The target was a helitron helicase-like domain-containing protein from the spider Araneus ventricosus, possibly a single domain of it. Its site was a mostly helical surface of aromatic and aliphatic side chains, with some polar and charged residues.

Target sequence: MQGFLEGDQHWYDTLNETIQTRAPFQLRLLFATICGFGKVNNIPELWFRYKDALSEDFVRQYSEDSGPQYALAEIEEFLKYYNSNS

Starting minibinder, 93 residues: DELNLKDYEKVGFLLFAKDDDEYELIIIAALKNGKNYAIIIKVNKKKALKIVKKIIKNAAVTEKDAEKLIKLVKKDPKKSQKLQLKIIKKLKQ

Predicted structure:
């Protein structure tokens, strides 16, 4: 075994590349699409690792305490939409 | 960057605008062996449309929706988000 986090490393690579060029609302759409379309082994770790980038605009608009909550709520709305029956 | 339907269970995408005639196309593919990949490619408008049309083949997504998306990601990125959500949902079904 190589000590590599199997299954999720390509998601980290994708997010690391896009974080340099994409606005937070685009990153939230990408995150939700990865979670809803892809097979993510450890969603909480993926969220916590990119929380700051995913929340940057909401933190600036609201606060460090509530910004991430708004970001997560938007991501959850996207996931609900992807998983709805129509 | 090859899409061989025999090897893939599902293929989805996101499209983001870049400068000039350039787009960033993120392809999310689920392989039949249980592995998933994301592939990020930088393409011009013509190539982006060609690849998107190939991905939506046999899905409930129209070529008109693909053409609208490519225009909209440049004109109004936030508005394009709603169309991308619709397309992704149909690809997931």
């Amino acid at each position: 075994m190589q000590g590599f986090l199997e299954g999720d490393q390509h998601w980290y690579d994708t997010l690391n590349e896009t974080i340099q060029t994409r606005a937070p609302f685009q990153l939230r759409l990408l995150f939700a699409t990865i979670c809803g379309f892809g097979k993510v082994n450890n969603i909480p770790e993926l969220w916590f690792r990119y929380k700051d980038a995913l929340s940057e605009d909401f933190v600036r608009q609201y606060s460090e305490d509530s910004g991430p909550q708004y970001a997560l709520a938007e991501i959850e709305e996207f996931l609900k939409y992807y998983n709805s029956n129509s | 960057d090859e899409l061989n339907l025999k090897d893939y269970e599902k293929v989805g995408f996101l499209l983001f605008a870049k400068d000039d005639d350039e787009y960033e196309l993120i392809i999310i593919a689920a392989l039949k062996n249980g592995k998933n990949y994301a592939i990020i490619i930088k393409v011009n408008k013509k190539k982006a449309l060609k690849i998107v049309k190939k991905i939506i083949k046999n899905a409930a997504v129209t070529e008109k929706d693909a053409e609208k998306l490519i225009k909209l990601v440049k004109k109004d990125p936030k508005k394009s988000q709603k169309l991308q959500l619709k397309i992704i949902k149909k690809l997931k079904q």

The binder met the target with three strands and its fourth helix. Each design was made from the best one so far, the template, and compared with it. None of these binders was made or assayed, so all structures and binding effects are predictions.

## Design 1: L85→F

Binder L85, in helix 4, sat against target L29, F78, Y81 and Y82. With phenylalanine there, the design ranked far worse than the template. The complex could not be modelled reliably, but a rigid ring may have been too bulky for a space already lined with aromatic residues.

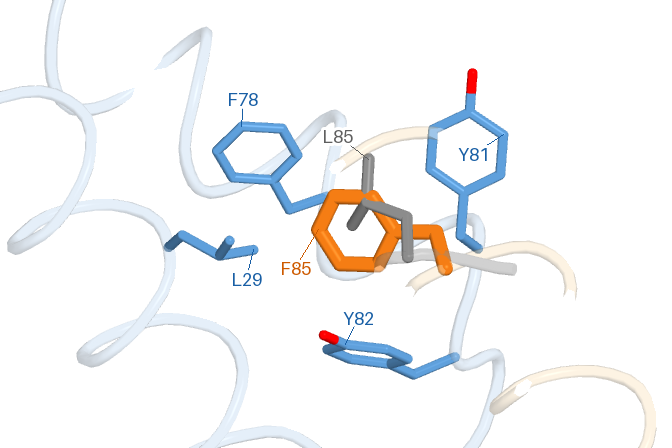
L85→F is shown with the old side chain gray, the new one orange, and target L29, F78, Y81 and Y82 blue. Each close-up shows one of several predicted models, with close polar atoms joined by dashes; the discussion ignores those that don't recur across predictions.

## Design 2: G12→T

Binder G12, in strand 1, only grazed target F37. Its replacement by threonine scored above the template and was carried forward.

T12 rested against target F37, while binder I28 lost contact with that ring and binder K92 with target G36. Threonine suits a strand better than glycine does, and its methyl group probably helped cover the ring.

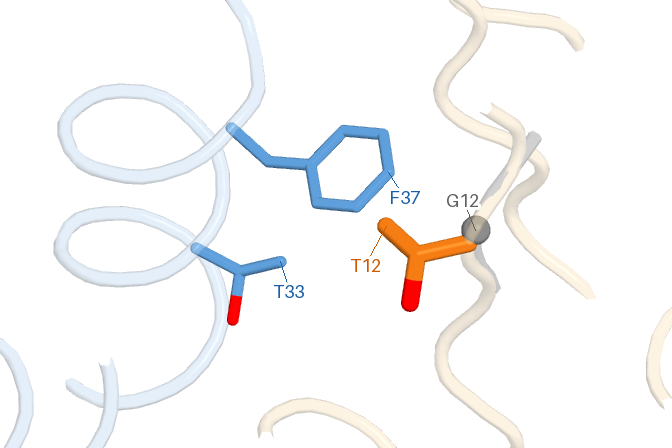
G12→T is shown beside target T33 and F37.

## Design 3: I28→S/P77→F/K78→V

Binder I28, in strand 2, touched target W11, T33 and I34, while P77 and K78 in helix 4 lay against target F25. The three replacements were computed to be strongly unfavorable, and no dependable binding arrangement emerged. A small, polar serine facing a hydrophobic patch was a plausible cause, though the helix changes may also have mattered.

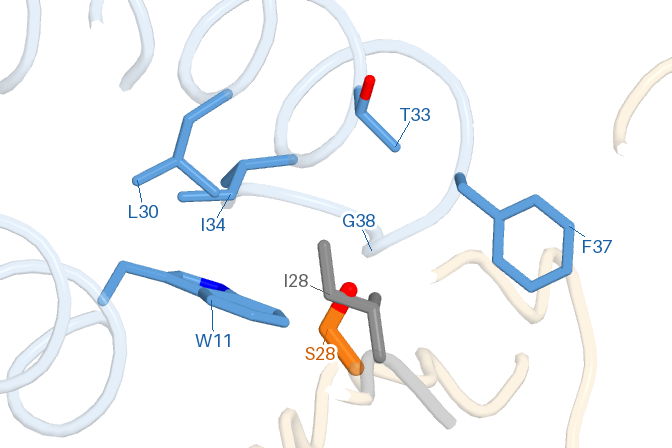
I28→S is laid onto the template's pose, near target W11, L30, T33, I34 and F37.

## Design 4: I28→F/N36→T

Binder I28 contacted target W11, T33 and I34, and binder N36, in strand 3, contacted target W11, G38 and K39. This pair of replacements ranked better and gave the new template.

F28 kept the isoleucine's partners and also reached target L30 and F37. T36 met target W11, F37 and G38 and hydrogen-bonded to the backbone of K39. Elsewhere, binder A30 gained contact with target F37, and binder L85 lost target Y82. Fuller hydrophobic packing and the new hydrogen bond could each have contributed.

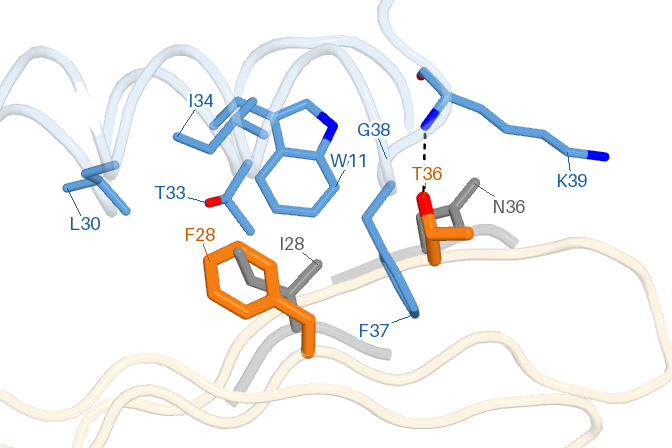
I28→F/N36→T is shown among target W11, L30, T33, I34, F37, G38 and K39.

## Design 5: F28→T

The ring of binder F28 spanned target W11, L30, T33, I34 and F37. Threonine in its place scored far below the template. Of those partners, T28 retained only W11 and F37. As the sole replacement, it suggested that this patch needed a large nonpolar side chain to fill it.

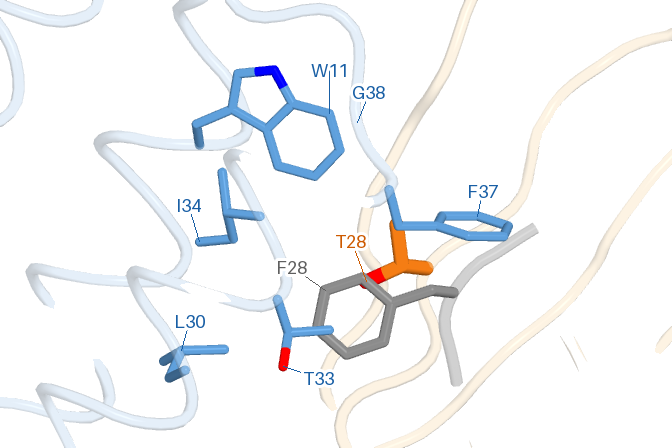
F28→T is shown facing target W11, L30, T33, I34 and F37.

## Design 6: F28→D/A38→F/K42→R

Binder F28 occupied that same patch. In strand 3, A38 touched target W11 and made a backbone hydrogen bond to H10, while binder K42 brushed target E17. The combination ranked far worse, and its placement on the target was too uncertain to assign contacts. Burying a charged aspartate would be costly, although crowding by binder F38 was also possible.

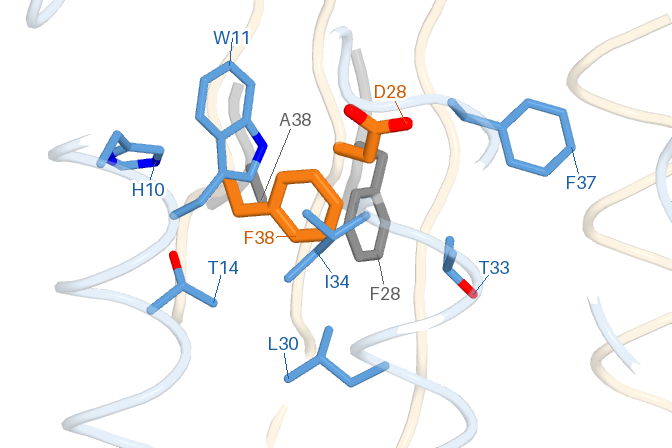
F28→D/A38→F is shown with target H10, W11, T14, L30, T33, I34 and F37.

## Design 7: E24→N/I26→L/A38→R

In strand 2, binder E24 formed a salt bridge with target R22, and binder I26 leaned on target L30. Binder A38 adjoined target H10 and W11. Replacing all three was computed to be highly unfavorable.

N24 and L26 made only marginal contacts. R38 hydrogen-bonded to target T14 and the backbone of H10, but binder F28 lost target I34. The added polar contact apparently could not offset the missing salt bridge and looser packing.

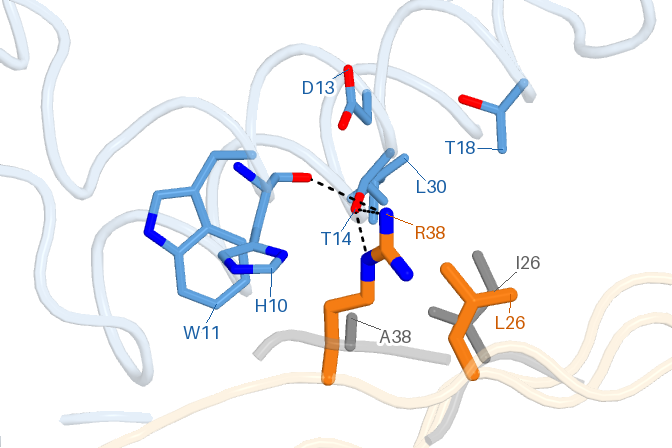
I26→L/A38→R is shown near target H10, W11, T14 and L30.

## Design 8: I26→A/A38→G/K78→E

Binder I26 lay against target L30, binder A38 against target H10 and W11, and binder K78 against target F25. The design scored well below the template.

A26 made no consistent contact, G38 only skimmed the surface, and binder T36 lost its hydrogen bond to target K39. E78 still touched target F25, so thinner packing along the strands seemed the likelier cause, though the charge reversal could not be excluded.

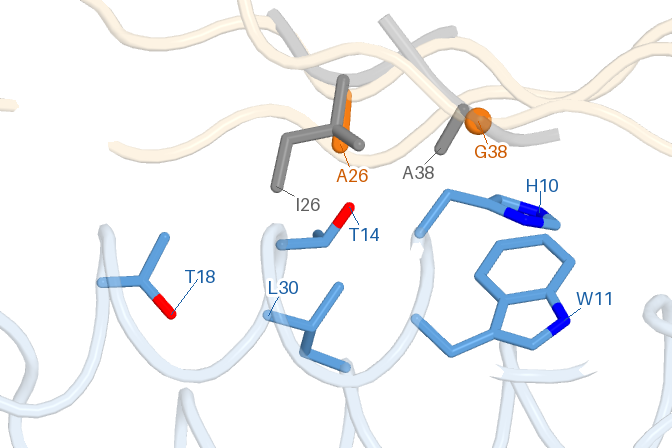
I26→A/A38→G is shown with target H10, W11, T14, T18 and L30.

## Design 9: V11→A/E24→H

Binder V11, in strand 1, had slight contact with target F37, and binder E24 paired with target R22. With both replaced, the design ranked worse.

A11 remained peripheral, H24 offered target R22 a hydrogen bond instead of a salt bridge, and binder F28 lost target L30. Weaker charge pairing may have mattered, but so may alanine's poorer support of the strand.

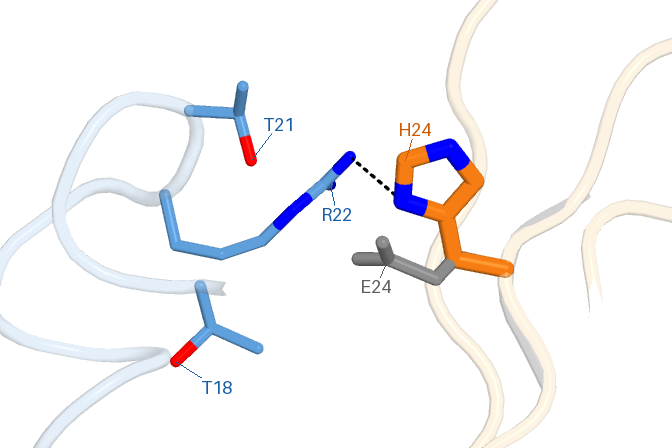
E24→H is shown beside target T18, T21 and R22.

## Design 10: V11→N/L14→Y

Binder V11 lay at the edge of target F37, and L14, further along strand 1, covered target L29, L30 and T33. These replacements scored far below the template.

N11 stayed marginal. Y14 hydrogen-bonded to the backbone of target Q26 and kept L29 and L30 but lost T33. The backbone hydrogen bond from binder A17 to target R22 also disappeared. The larger tyrosine may have displaced the strand, or asparagine may have destabilized it.

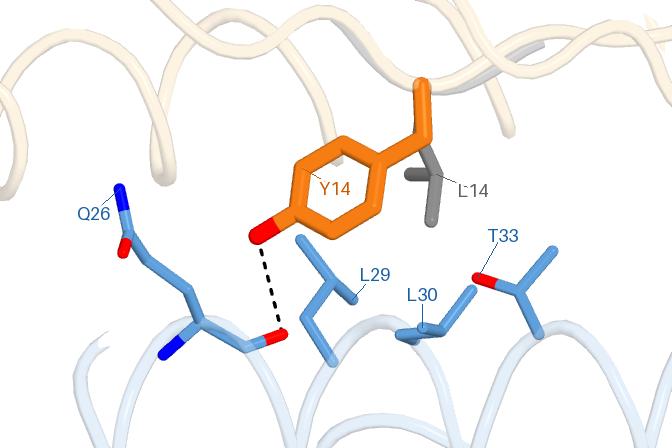
L14→Y is shown against target Q26, L29, L30 and T33.

## Design 11: A29→L/K78→R/K92→M

Binder A29, in strand 2, grazed target F37. In helix 4, K78 touched target F25, and binder K92 lay along target Y82 and hydrogen-bonded to its backbone. The set was computed to be favorable, and all three replacements entered the template.

Binder L29 and R78 kept their predecessors' contacts. M92 gave up the hydrogen bond but covered target G36, F37 and Y82. Binder L85 regained target Y82 and binder K89 hydrogen-bonded to target S84, although binder F28 lost target L30. Methionine may have seated the helix better against the aromatic rings, but its effect was not isolated.

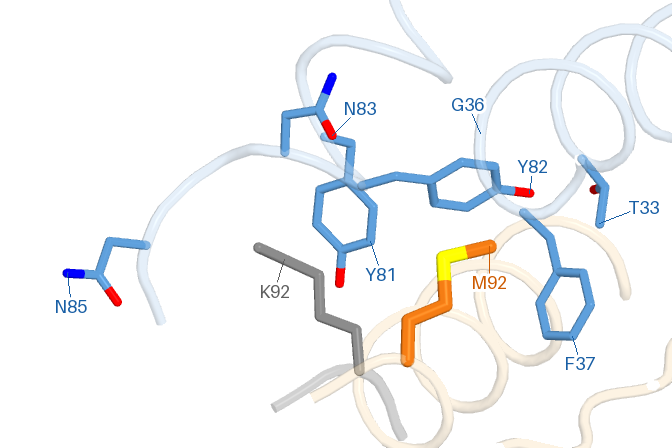
K92→M is shown near target G36, F37, Y81 and Y82.

## Design 12: E24→Q/L85→M/I88→V

Binder E24 held the salt bridge to target R22, binder L85 met target L29, F78, Y81 and Y82, and binder I88 touched target Y82. The design ranked about level with the template, which was retained.

Q24 hydrogen-bonded to target R22, and M85 and V88 preserved the earlier packing partners. The salt bridge thus appeared dispensable, at least in this combination.

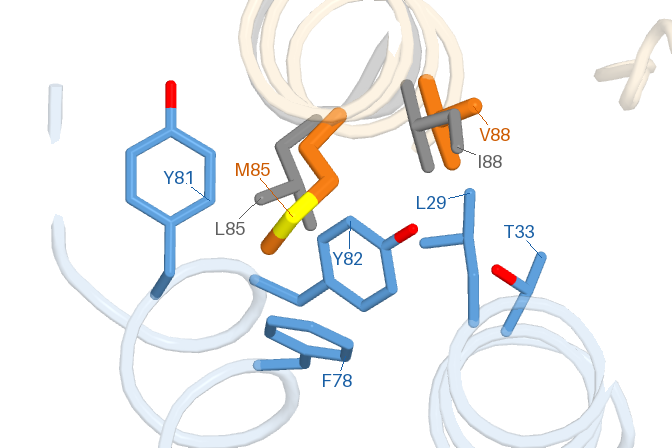
L85→M/I88→V is shown with target L29, T33, F78, Y81 and Y82.

## Design 13: L14→P

Binder L14 rested on target L29, L30 and T33. Proline there ranked far worse. P14 reached only target L29, and binder I40 lost target T14. Proline has less reach and lacks the backbone amide hydrogen used in strand pairing, so both packing and sheet geometry probably suffered.

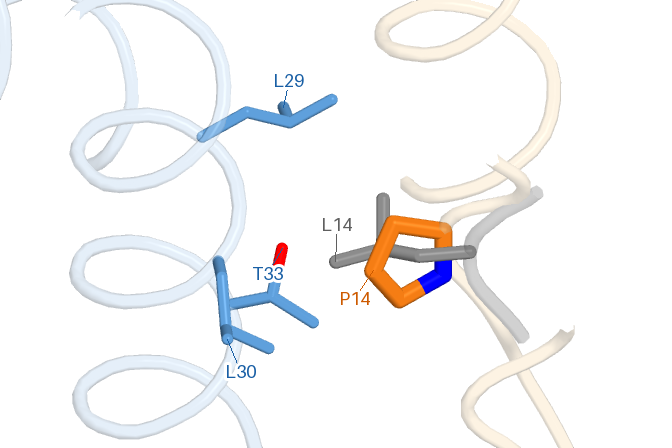
L14→P is shown facing target L29, L30 and T33.

## Design 14: N4→D/E24→Q/L85→M

Binder N4, in helix 1, had no lasting target contact. Binder E24 paired with target R22, and binder L85 sat among target L29, F78, Y81 and Y82. The replacements were computed to be roughly neutral and were not kept.

D4 stayed off the interface, Q24 only brushed target R22 and nearby residues, and M85 kept leucine's partners. Flexible methionine seemed to fit where phenylalanine had not.

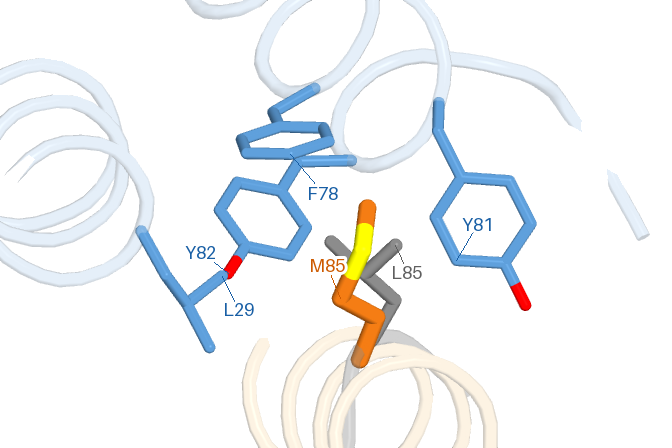
L85→M is shown among target L29, F78, Y81 and Y82.

## Design 15: T12→V/L85→M

Binder T12 contacted target F37, and binder L85 the cluster of target L29, F78, Y81 and Y82. This design scored about the same, leaving the template unchanged. Both new side chains maintained those contacts. Valine resembles threonine in shape, which suggested that position 12 did not depend on a hydroxyl group.

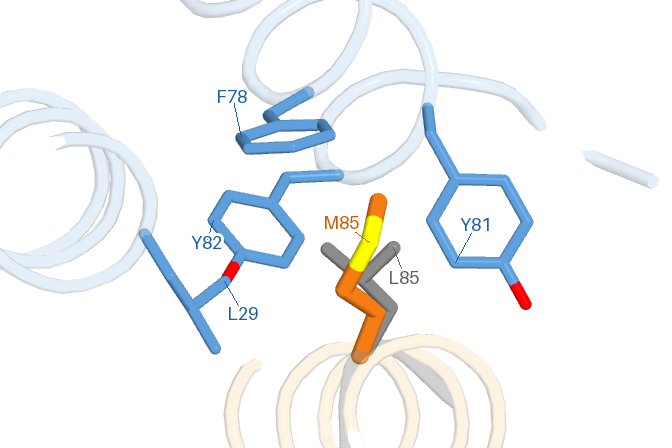
L85→M is shown beside target L29, F78, Y81 and Y82.

## Design 16: L5→F

Binder L5, in helix 1, made no persistent contact with the target. Phenylalanine left the ranking essentially unchanged and was not adopted. F5 also stayed clear of the target, which probably explained the tolerance, while binder Q84 took over from Q81 in touching target L29.

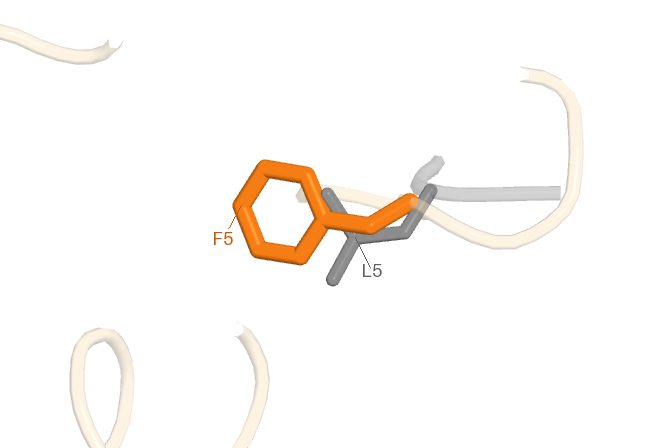
L5→F is shown with no target residue close enough to be drawn.

## The final design

The best overall was design 11, which carried G12→T/I28→F/A29→L/N36→T/K78→R/K92→M. It ranked far better than the start, and its interface was predicted with confidence.

Final sequence: DELNLKDYEKVTFLLFAKDDDEYELIIFLALKNGKTYAIIIKVNKKKALKIVKKIIKNAAVTEKDAEKLIKLVKKDPRKSQKLQLKIIKKLMQ

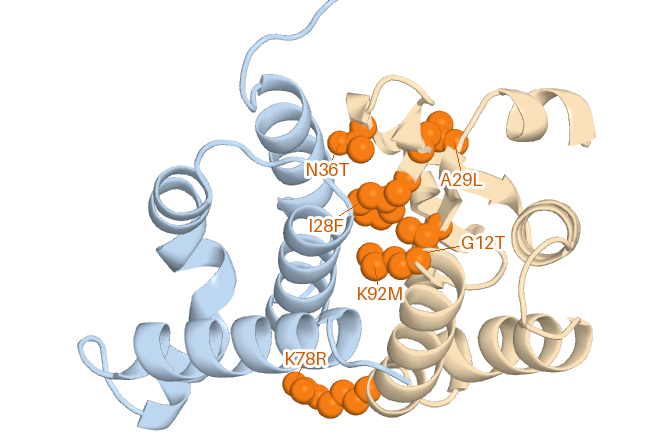
The final complex is shown with the target pale blue, the binder pale orange, and side chains that differ from the start as orange spheres.

## What this target wanted

The predictions favored a sheet presenting nonpolar side chains to target W11, L29, L30, T33, I34 and F37. On the binder, that meant a large hydrophobic residue such as phenylalanine at 28, leucine at 14, and a small branched residue, threonine or valine, at 12. Binder I26, T36 and A38 completed this face, though none was varied alone. Hydrogen bonds from binder A17, T36 and A38 reached target R22, K39 and H10, respectively.

Along helix 4, the predictions favored leucine or methionine at 85, facing target F78, Y81 and Y82. Methionine at 92, against target F37 and Y82, belonged to a favorable combination. Opposite target R22, binder position 24 accepted glutamate or glutamine.

The replacements to avoid, by these predictions, were small polar or charged residues at 28, phenylalanine at 85 and proline at 14. Combinations that put tyrosine at 14, changed 26 and 38 together, or paired alanine at 11 with histidine at 24 were also computed to be unfavorable.